Designing a minibinder against a mycobacterial ESX-1 secretion-associated protein

How can a small protein cover a surface that is both oily and charged? The target, an ESX-1 secretion-associated protein from Mycobacterium, offers a mostly helical site where leucines and alanines lie among arginines and acidic residues. Burying nonpolar groups is generally favorable, while taking water away from a charge is costly unless a partner replaces it.

Target sequence, possibly a single domain: MPTTPETTTEAYTALANALQHLRHALRCTGRAIPDLGEATPAALRGAELCVDITAAARSCANLLDHLDGYGTPSLDDRRQAIDEAKERHPAGGAL

Starting binder, 63 residues: MSPERRQALLDILLIGRSWIVADRAAERGESAEEAVRRAFTEEELRLLREAKRRQFAALEGEA

Predicted structure:
């Protein structure tokens, strides 16, 4: 459990940024699979990597939802953090 | 391999196909959304929507 509201807000912001990074990595990795060849071992390993990145992103999103249950940061602060993360990493929004 | 992991791999392969179509259209200055609709059959578009729902629903924040 976080010790202060500022600590919770900082953690939420960092995790929102992490989620956008994971979305971006997924988009890049998935985009690369067709270039690895049809039904090749490399394409399969790339697809497995994408699955693993998706699972990590899902876990990150679930943690953000868990933090929402604390009631801090405020709804406005949470929306701003997500919007700022999307502005910093716009490719992460194009799933 | 578990059925869940098999489904995830299939979903990712279909989603990746849609992303290459979208990216190539954008490189040509065309609508990515329209390009995907043209490149896929109605059944494939239904499967694509389901694949994205299964894999990415938790990633779509409400804010």
């Amino acid at each position: 459990m976080p010790t202060t509201p500022e600590t919770t807000t900082e953690a939420y912001t960092a995790l929102a940024n992490a989620l956008q990074h994971l979305r971006h990595a997924l988009r890049c990795t998935g985009r690369a699979i067709p270039d690895l060849g049809e039904a090749t071992p490399a394409a399969l390993r790339g697809a497995e990597l994408c699955v693993d990145i998706t699972a990590a992103a899902r876990s990150c999103a679930n943690l953000l939802d868990h933090l929402d249950g604390y009631g801090t940061p405020s709804l406005d602060d949470r929306r701003q953090a997500i919007d700022e993360a999307k502005e910093r990493h716009p490719a992460g929004g194009a799933l | 391999m578990s059925p869940e992991r098999r489904q995830a791999l299939l979903d990712i392969l279909l989603i990746g196909r849609s992303w290459i179509v979208a990216d190539r259209a954008a490189e040509r200055g065309e609508s990515a959304e329209e390009a995907v609709r043209r490149a896929f059959t109605e059944e494939e578009l239904r499967l694509l929507r389901e694949a994205k729902r299964r894999q990415f629903a938790a990633l779509e924040g409400e804010a």

No experiment stands behind these structures or binding outcomes; all are predictions. Each trial is compared with the template, the best design so far, which at first is the starting binder.

Trial 1. Imagine a binder that differs from the template only by Gln55→Leu. How would its affinity compare? Prediction: Far lower. In the binder's third helix, Gln55 makes a backbone hydrogen bond to target Arg58, whereas the variant cannot be placed reliably. Leucine has the same backbone, so this contact alone does not explain the loss.

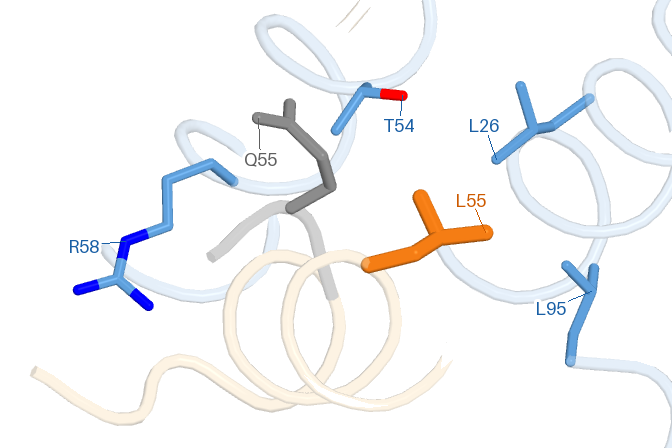
Gln55→Leu, with the old side chain in gray, the new one in orange, and target Leu26, Thr54, Arg58 and Leu95 in blue. Only one of the repeated predictions is pictured each time, with dashes for its possible hydrogen bonds; the text goes by what most predictions agree on, which may be fewer bonds.

Trial 2. Is binding preserved with Asp23→Trp and Phe56→Tyr? Prediction: No, it is greatly reduced. Asp23, in the first helix, forms salt bridges with target Arg27 and Arg31, and Phe56, in the third, rests against target Leu26, Thr54 and Leu95. No convincing complex emerges, and the lost charge, added bulk or new hydroxyl could each be responsible.

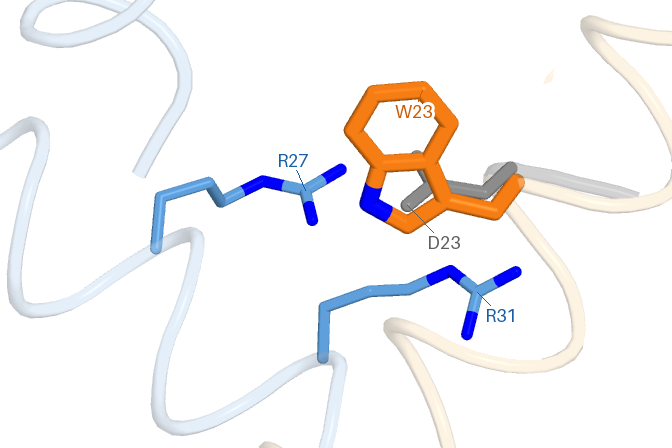
Asp23→Trp, overlaid on the template's pose beside target Arg27 and Arg31.

Trial 3. Were the binder to carry Glu62→Phe, how would it fare? Prediction: Likely far better. Glu62, in the C-terminal loop, has no lasting partner. Phenylalanine nestles against target Leu19, Ala61, Leu64, Asp65 and Ile82, and its backbone hydrogen-bonds to target Gln20. Covering this largely nonpolar patch seems to outweigh losing the salt bridge from binder Glu27 to target Arg31. This variant becomes the template.

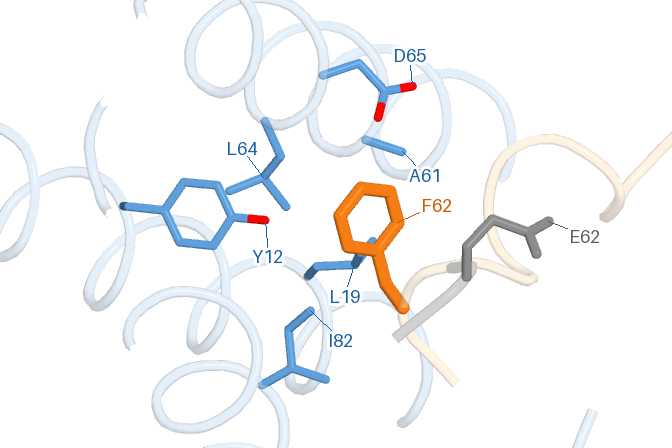
Glu62→Phe with target Tyr12, Leu19, Ala61, Leu64, Asp65 and Ile82.

Trial 4. Suppose the only edit is Ile12→Arg. How would affinity compare? Prediction: Much lower. Ile12, in the first helix, lies against target Cys50 and Val51. With arginine the binding arrangement becomes uncertain, probably because a long, charged side chain suits this nonpolar spot poorly.

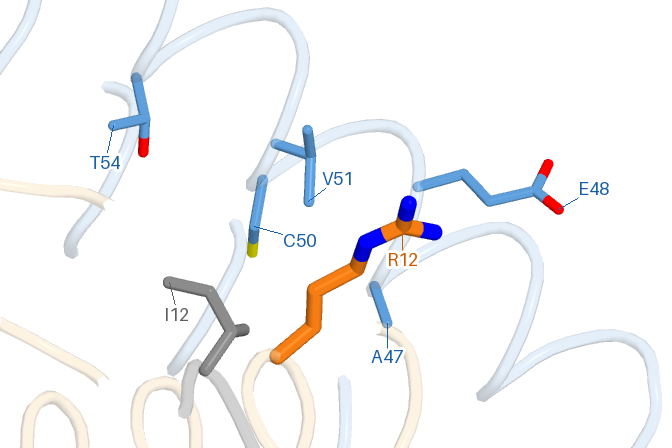
Ile12→Arg with target Ala47, Glu48, Cys50, Val51 and Thr54.

Trial 5. Does the Leu59→Lys variant retain binding? Prediction: No, it is sharply reduced. Leu59, in the terminal loop, contacts target Ala57, while the variant has no dependable fit. Lysine may give up hydrophobic contact while bringing positive charge near target Arg23 and Arg58.

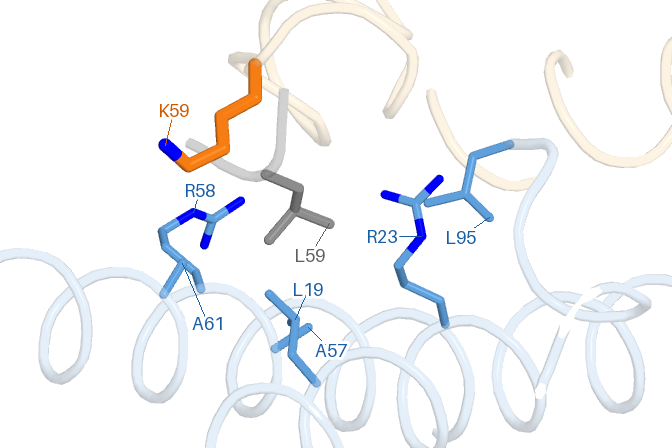
Leu59→Lys, overlaid near target Arg23, Ala57 and Arg58.

Trial 6. How would a binder carrying Phe56→Ile fare? Prediction: Likely far worse. The template's ring meets target Leu26, Thr54 and Leu95, but the variant's placement is unclear. Isoleucine is also hydrophobic, which suggests that shape or reach matters here.

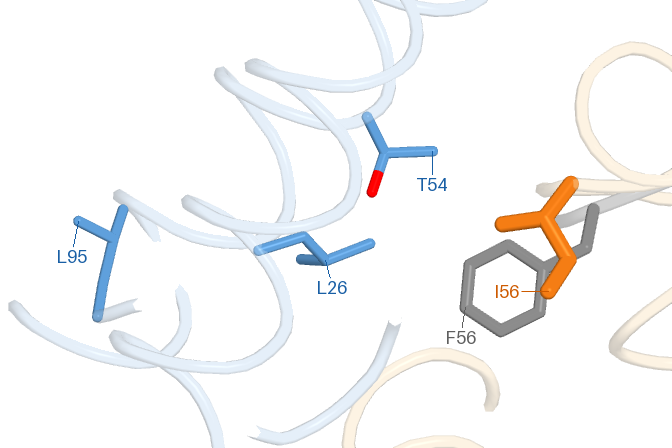
Phe56→Ile with target Leu26, Thr54 and Leu95.

Trial 7. Picture the template with just Arg24→Pro. What happens to affinity? Prediction: It falls steeply. Binder Arg24 has no regular contact with the target, yet the variant yields no credible complex. Proline lacks the amide hydrogen a helix needs and may distort the first helix right beside binder Asp23.

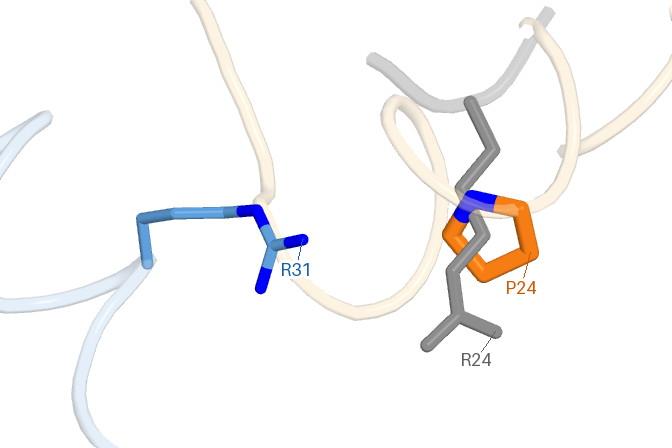
Arg24→Pro, overlaid near target Arg31.

Trial 8. Is binding maintained with Asp23→Glu and Leu59→Ser? Prediction: No, it is much weaker. Asp23 pairs with target Arg27 and Arg31, and Leu59 touches target Ala57; the variant's contacts cannot be assigned. Glutamate keeps the charge but extends its reach, and serine removes nonpolar surface. Their effects cannot be separated.

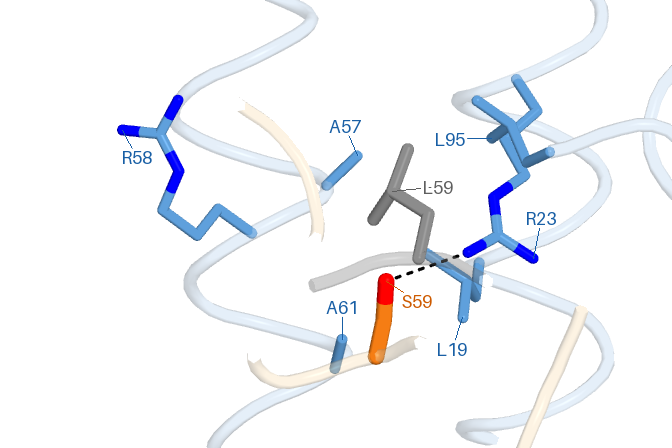
Leu59→Ser with target Leu19, Arg23, Ala57 and Arg58.

Trial 9. Were the binder to carry Phe56→Trp, how would it do? Prediction: Likely much worse. Phenylalanine's fit against target Leu26, Thr54 and Leu95 gives way to an uncertain arrangement. Being aromatic is apparently not enough, and the larger indole may be hard to accommodate.

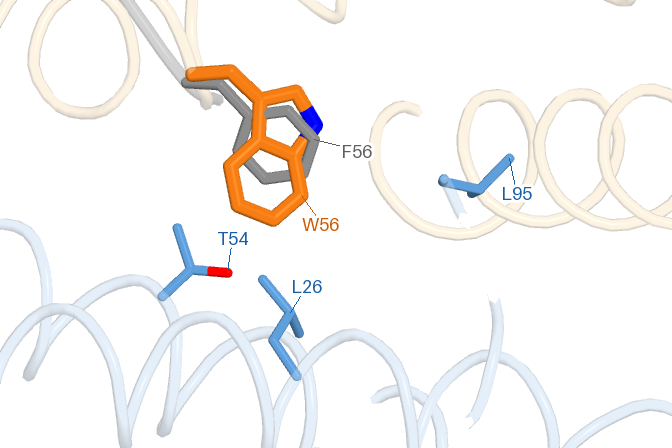
Phe56→Trp with target Leu26, Thr54 and Leu95.

Trial 10. Imagine Phe62→Met as the sole difference. How would affinity compare? Prediction: Far lower. Phenylalanine covers the patch around target Leu19, Ala61 and Leu64, whereas methionine only grazes target Ile82 and Lys86. A flexible chain seems unable to anchor the loop as the flat ring does.

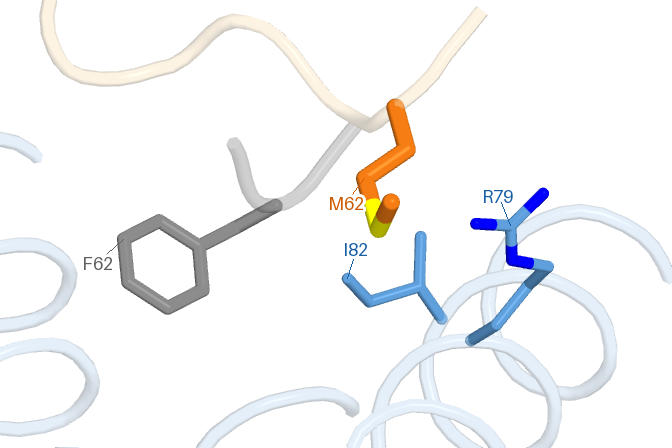
Phe62→Met with target Arg79 and Ile82.

Trial 11. Is binding preserved in the Phe56→Val variant? Prediction: No, it drops greatly. No reliable complex replaces the one in which the ring meets target Leu26, Thr54 and Leu95. Taken with isoleucine and tryptophan, valine suggests a space closely matched to phenylalanine.

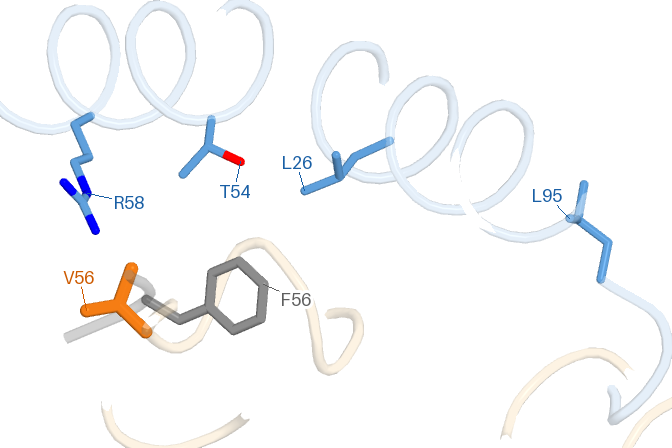
Phe56→Val with target Leu26, Thr54, Arg58 and Leu95.

Trial 12. How would the binder fare with Ile12→Phe? Prediction: Likely better. The ring keeps isoleucine's contacts with target Cys50 and Val51 and also reaches Leu26, Ala47 and Thr54. Fuller coverage of this mostly nonpolar surface plausibly explains the gain, although binder Arg5 loses its salt bridge to target Asp52. The template now carries Phe12 and Phe62.

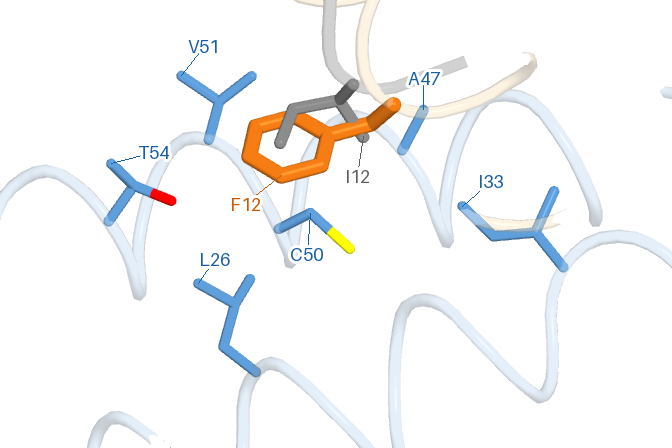
Ile12→Phe with target Leu26, Ile33, Ala47, Cys50, Val51 and Thr54.

Trial 13. Suppose the only change is Asp23→Asn. Where would affinity stand? Prediction: Far below the template's. Aspartate forms salt bridges with target Arg27 and Arg31, while asparagine holds no stable contact. Binder Trp19 also parts from target Leu26 and Arg27. Since the old and new side chains are similar in size, lost charge is the likely cause.

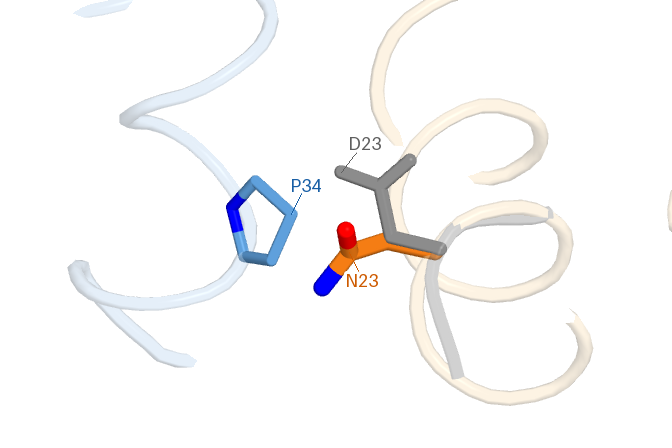
Asp23→Asn with target Pro34.

Trial 14. Does binding hold up with Arg54→Glu? Prediction: No, it is greatly reduced. In the template's third helix, Arg54 makes a backbone hydrogen bond to target Arg58; the variant has no well-defined placement. Charge reversal might disturb the binder itself, but the backbone contact offers no direct explanation.

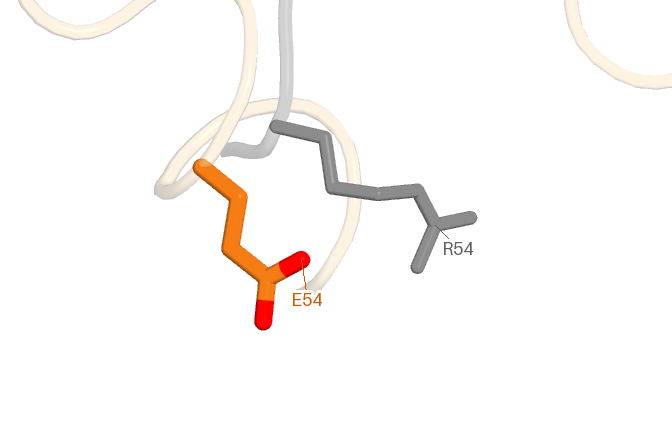
Arg54→Glu, with no target residue near enough to be drawn.

Trial 15. Were the binder to carry Arg5→Pro, how would it fare? Prediction: Likely worse. Early in the first helix, Arg5 now just brushes target Glu48 and Val51, and proline just brushes target Leu44. Binder Phe12 loses contact with target Ala47 and Val51, suggesting that proline shifts how the helix sits.

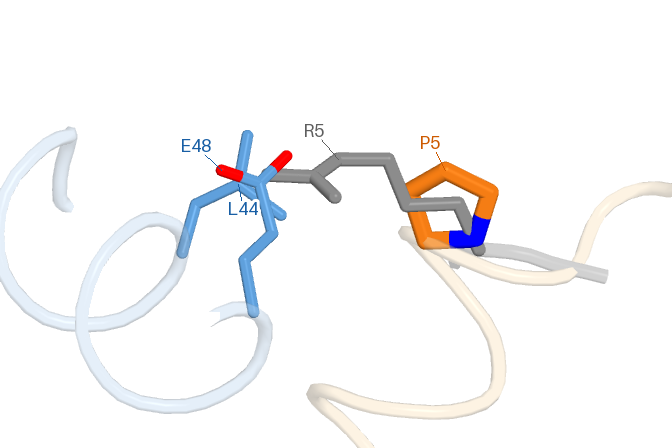
Arg5→Pro with target Leu44 and Glu48.

Trial 16. Consider a version differing only by Trp19→Asp. How would its affinity compare? Prediction: Much lower. From the first helix, Trp19 spreads across target Leu26, Arg27, Gly30, Arg31 and Leu95. The variant cannot be positioned with confidence. Despite the nearby arginines, a small acid apparently cannot replace that broad surface.

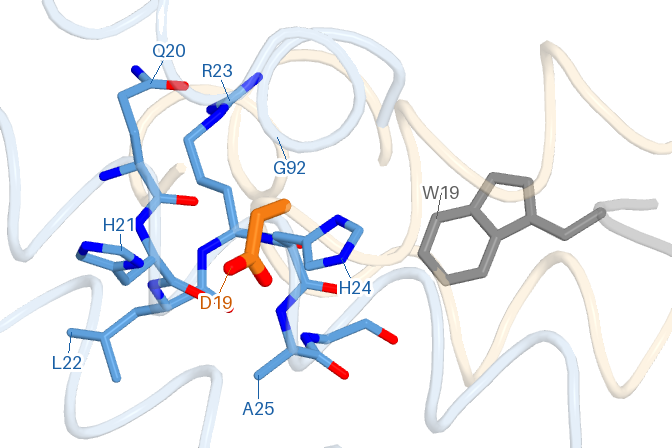
Trp19→Asp, overlaid on the template's pose near target Leu22, Arg23 and Leu26.

Trial 17. Is binding preserved with Leu9→Ile and Ile20→Thr? Prediction: Yes, it is essentially unchanged. Both sit in the first helix. Binder position 9 keeps target Glu48 but loses Ala47. Position 20 loses target Pro34 but stays against Arg31, adding a hydrogen bond to its backbone. Gains and losses may cancel, and neither edit is carried forward.

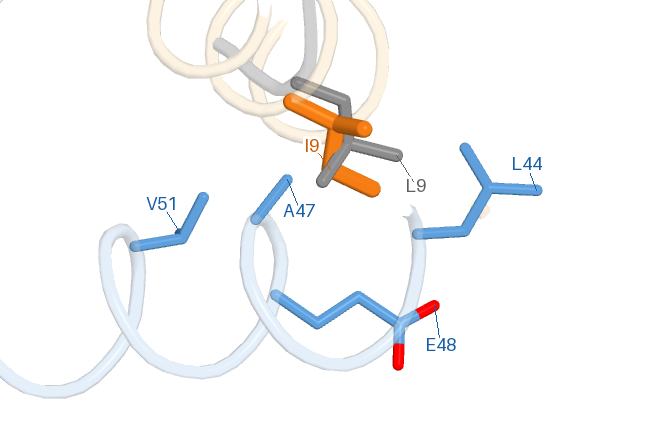
Leu9→Ile with target Leu44, Ala47, Glu48 and Val51.

Trial 18. How would a binder with Asp23→Gln do? Prediction: Likely worse. Glutamine still lies against target Arg31 and hydrogen-bonds to it, but the salt bridges to target Arg27 and Arg31 are gone. The retained contact may explain why the penalty is milder than with asparagine.

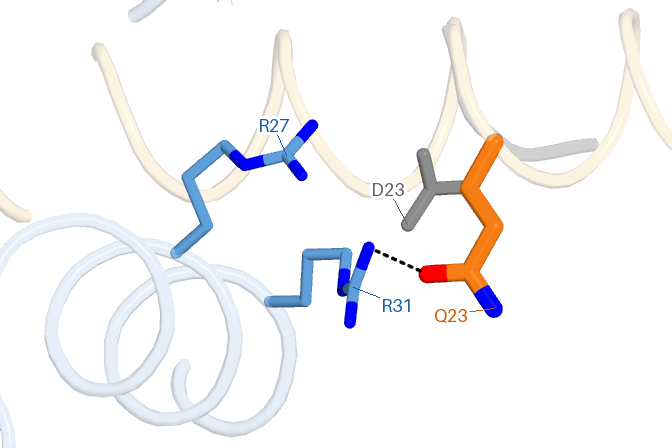
Asp23→Gln with target Arg27 and Arg31.

Trial 19. Imagine the template with Ile20→Ala and Ala58→Gly. How would affinity compare? Prediction: Higher. Ala20 keeps isoleucine's contacts with target Arg31 and Pro34. In the terminal loop, Ala58 skims target Arg58 and Ala61, while glycine has no steady partner. Binder Phe62 gains contact with target Arg23 and Leu26, and binder Ala57 makes a backbone hydrogen bond to target Arg58 as binder Arg54 loses its own. Reduced bulk or a more pliable loop could help, but neither edit is tested alone. Both are kept.

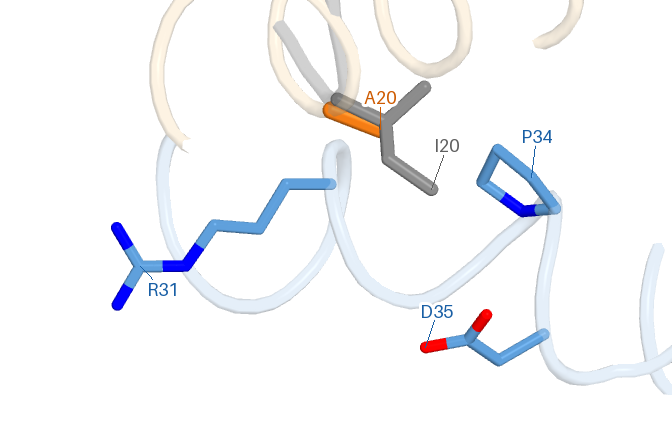
Ile20→Ala with target Arg31, Pro34 and Asp35.

The best design overall comes from trial 19. It combines Ile12→Phe, Ile20→Ala, Ala58→Gly and Glu62→Phe, and is predicted to bind far better than the start, with a confidently modelled interface.

Final binder: MSPERRQALLDFLLIGRSWAVADRAAERGESAEEAVRRAFTEEELRLLREAKRRQFAGLEGFA

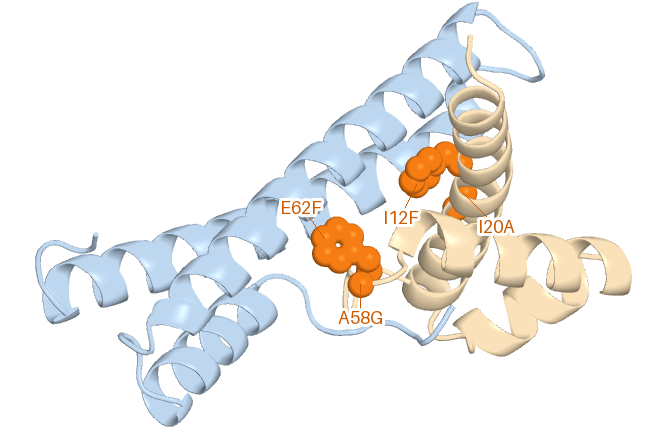
The final complex, with the target in pale blue, the binder in pale orange and the side chains that differ from the start as orange spheres.

What does this target want from a binder? The predictions favor aromatic side chains matched to its nonpolar patches. In the final model, binder Phe12 covers target Leu26, Ala47, Cys50 and Val51, and binder Phe62 covers target Leu19, Arg23, Leu26 and Ala57. Binder Trp19 and Phe56 also converge on target Leu26. Beside this cluster, the predictions favor aspartate at binder position 23, paired with target Arg27 and Arg31. Binder positions 9, 20 and 58 look more tolerant, with small residues at 20 and 58 favored as a pair.

The predictions argue against arginine at binder position 12, aspartate at 19 and lysine at 59, each of which replaces nonpolar contact with charge. They also disfavor neutral amides at 23, proline in the first helix, and the other hydrophobic shapes tried at 56 and 62. Binder Arg54 and Gln55 appear worth keeping too, although their modelled contacts do not fully show why.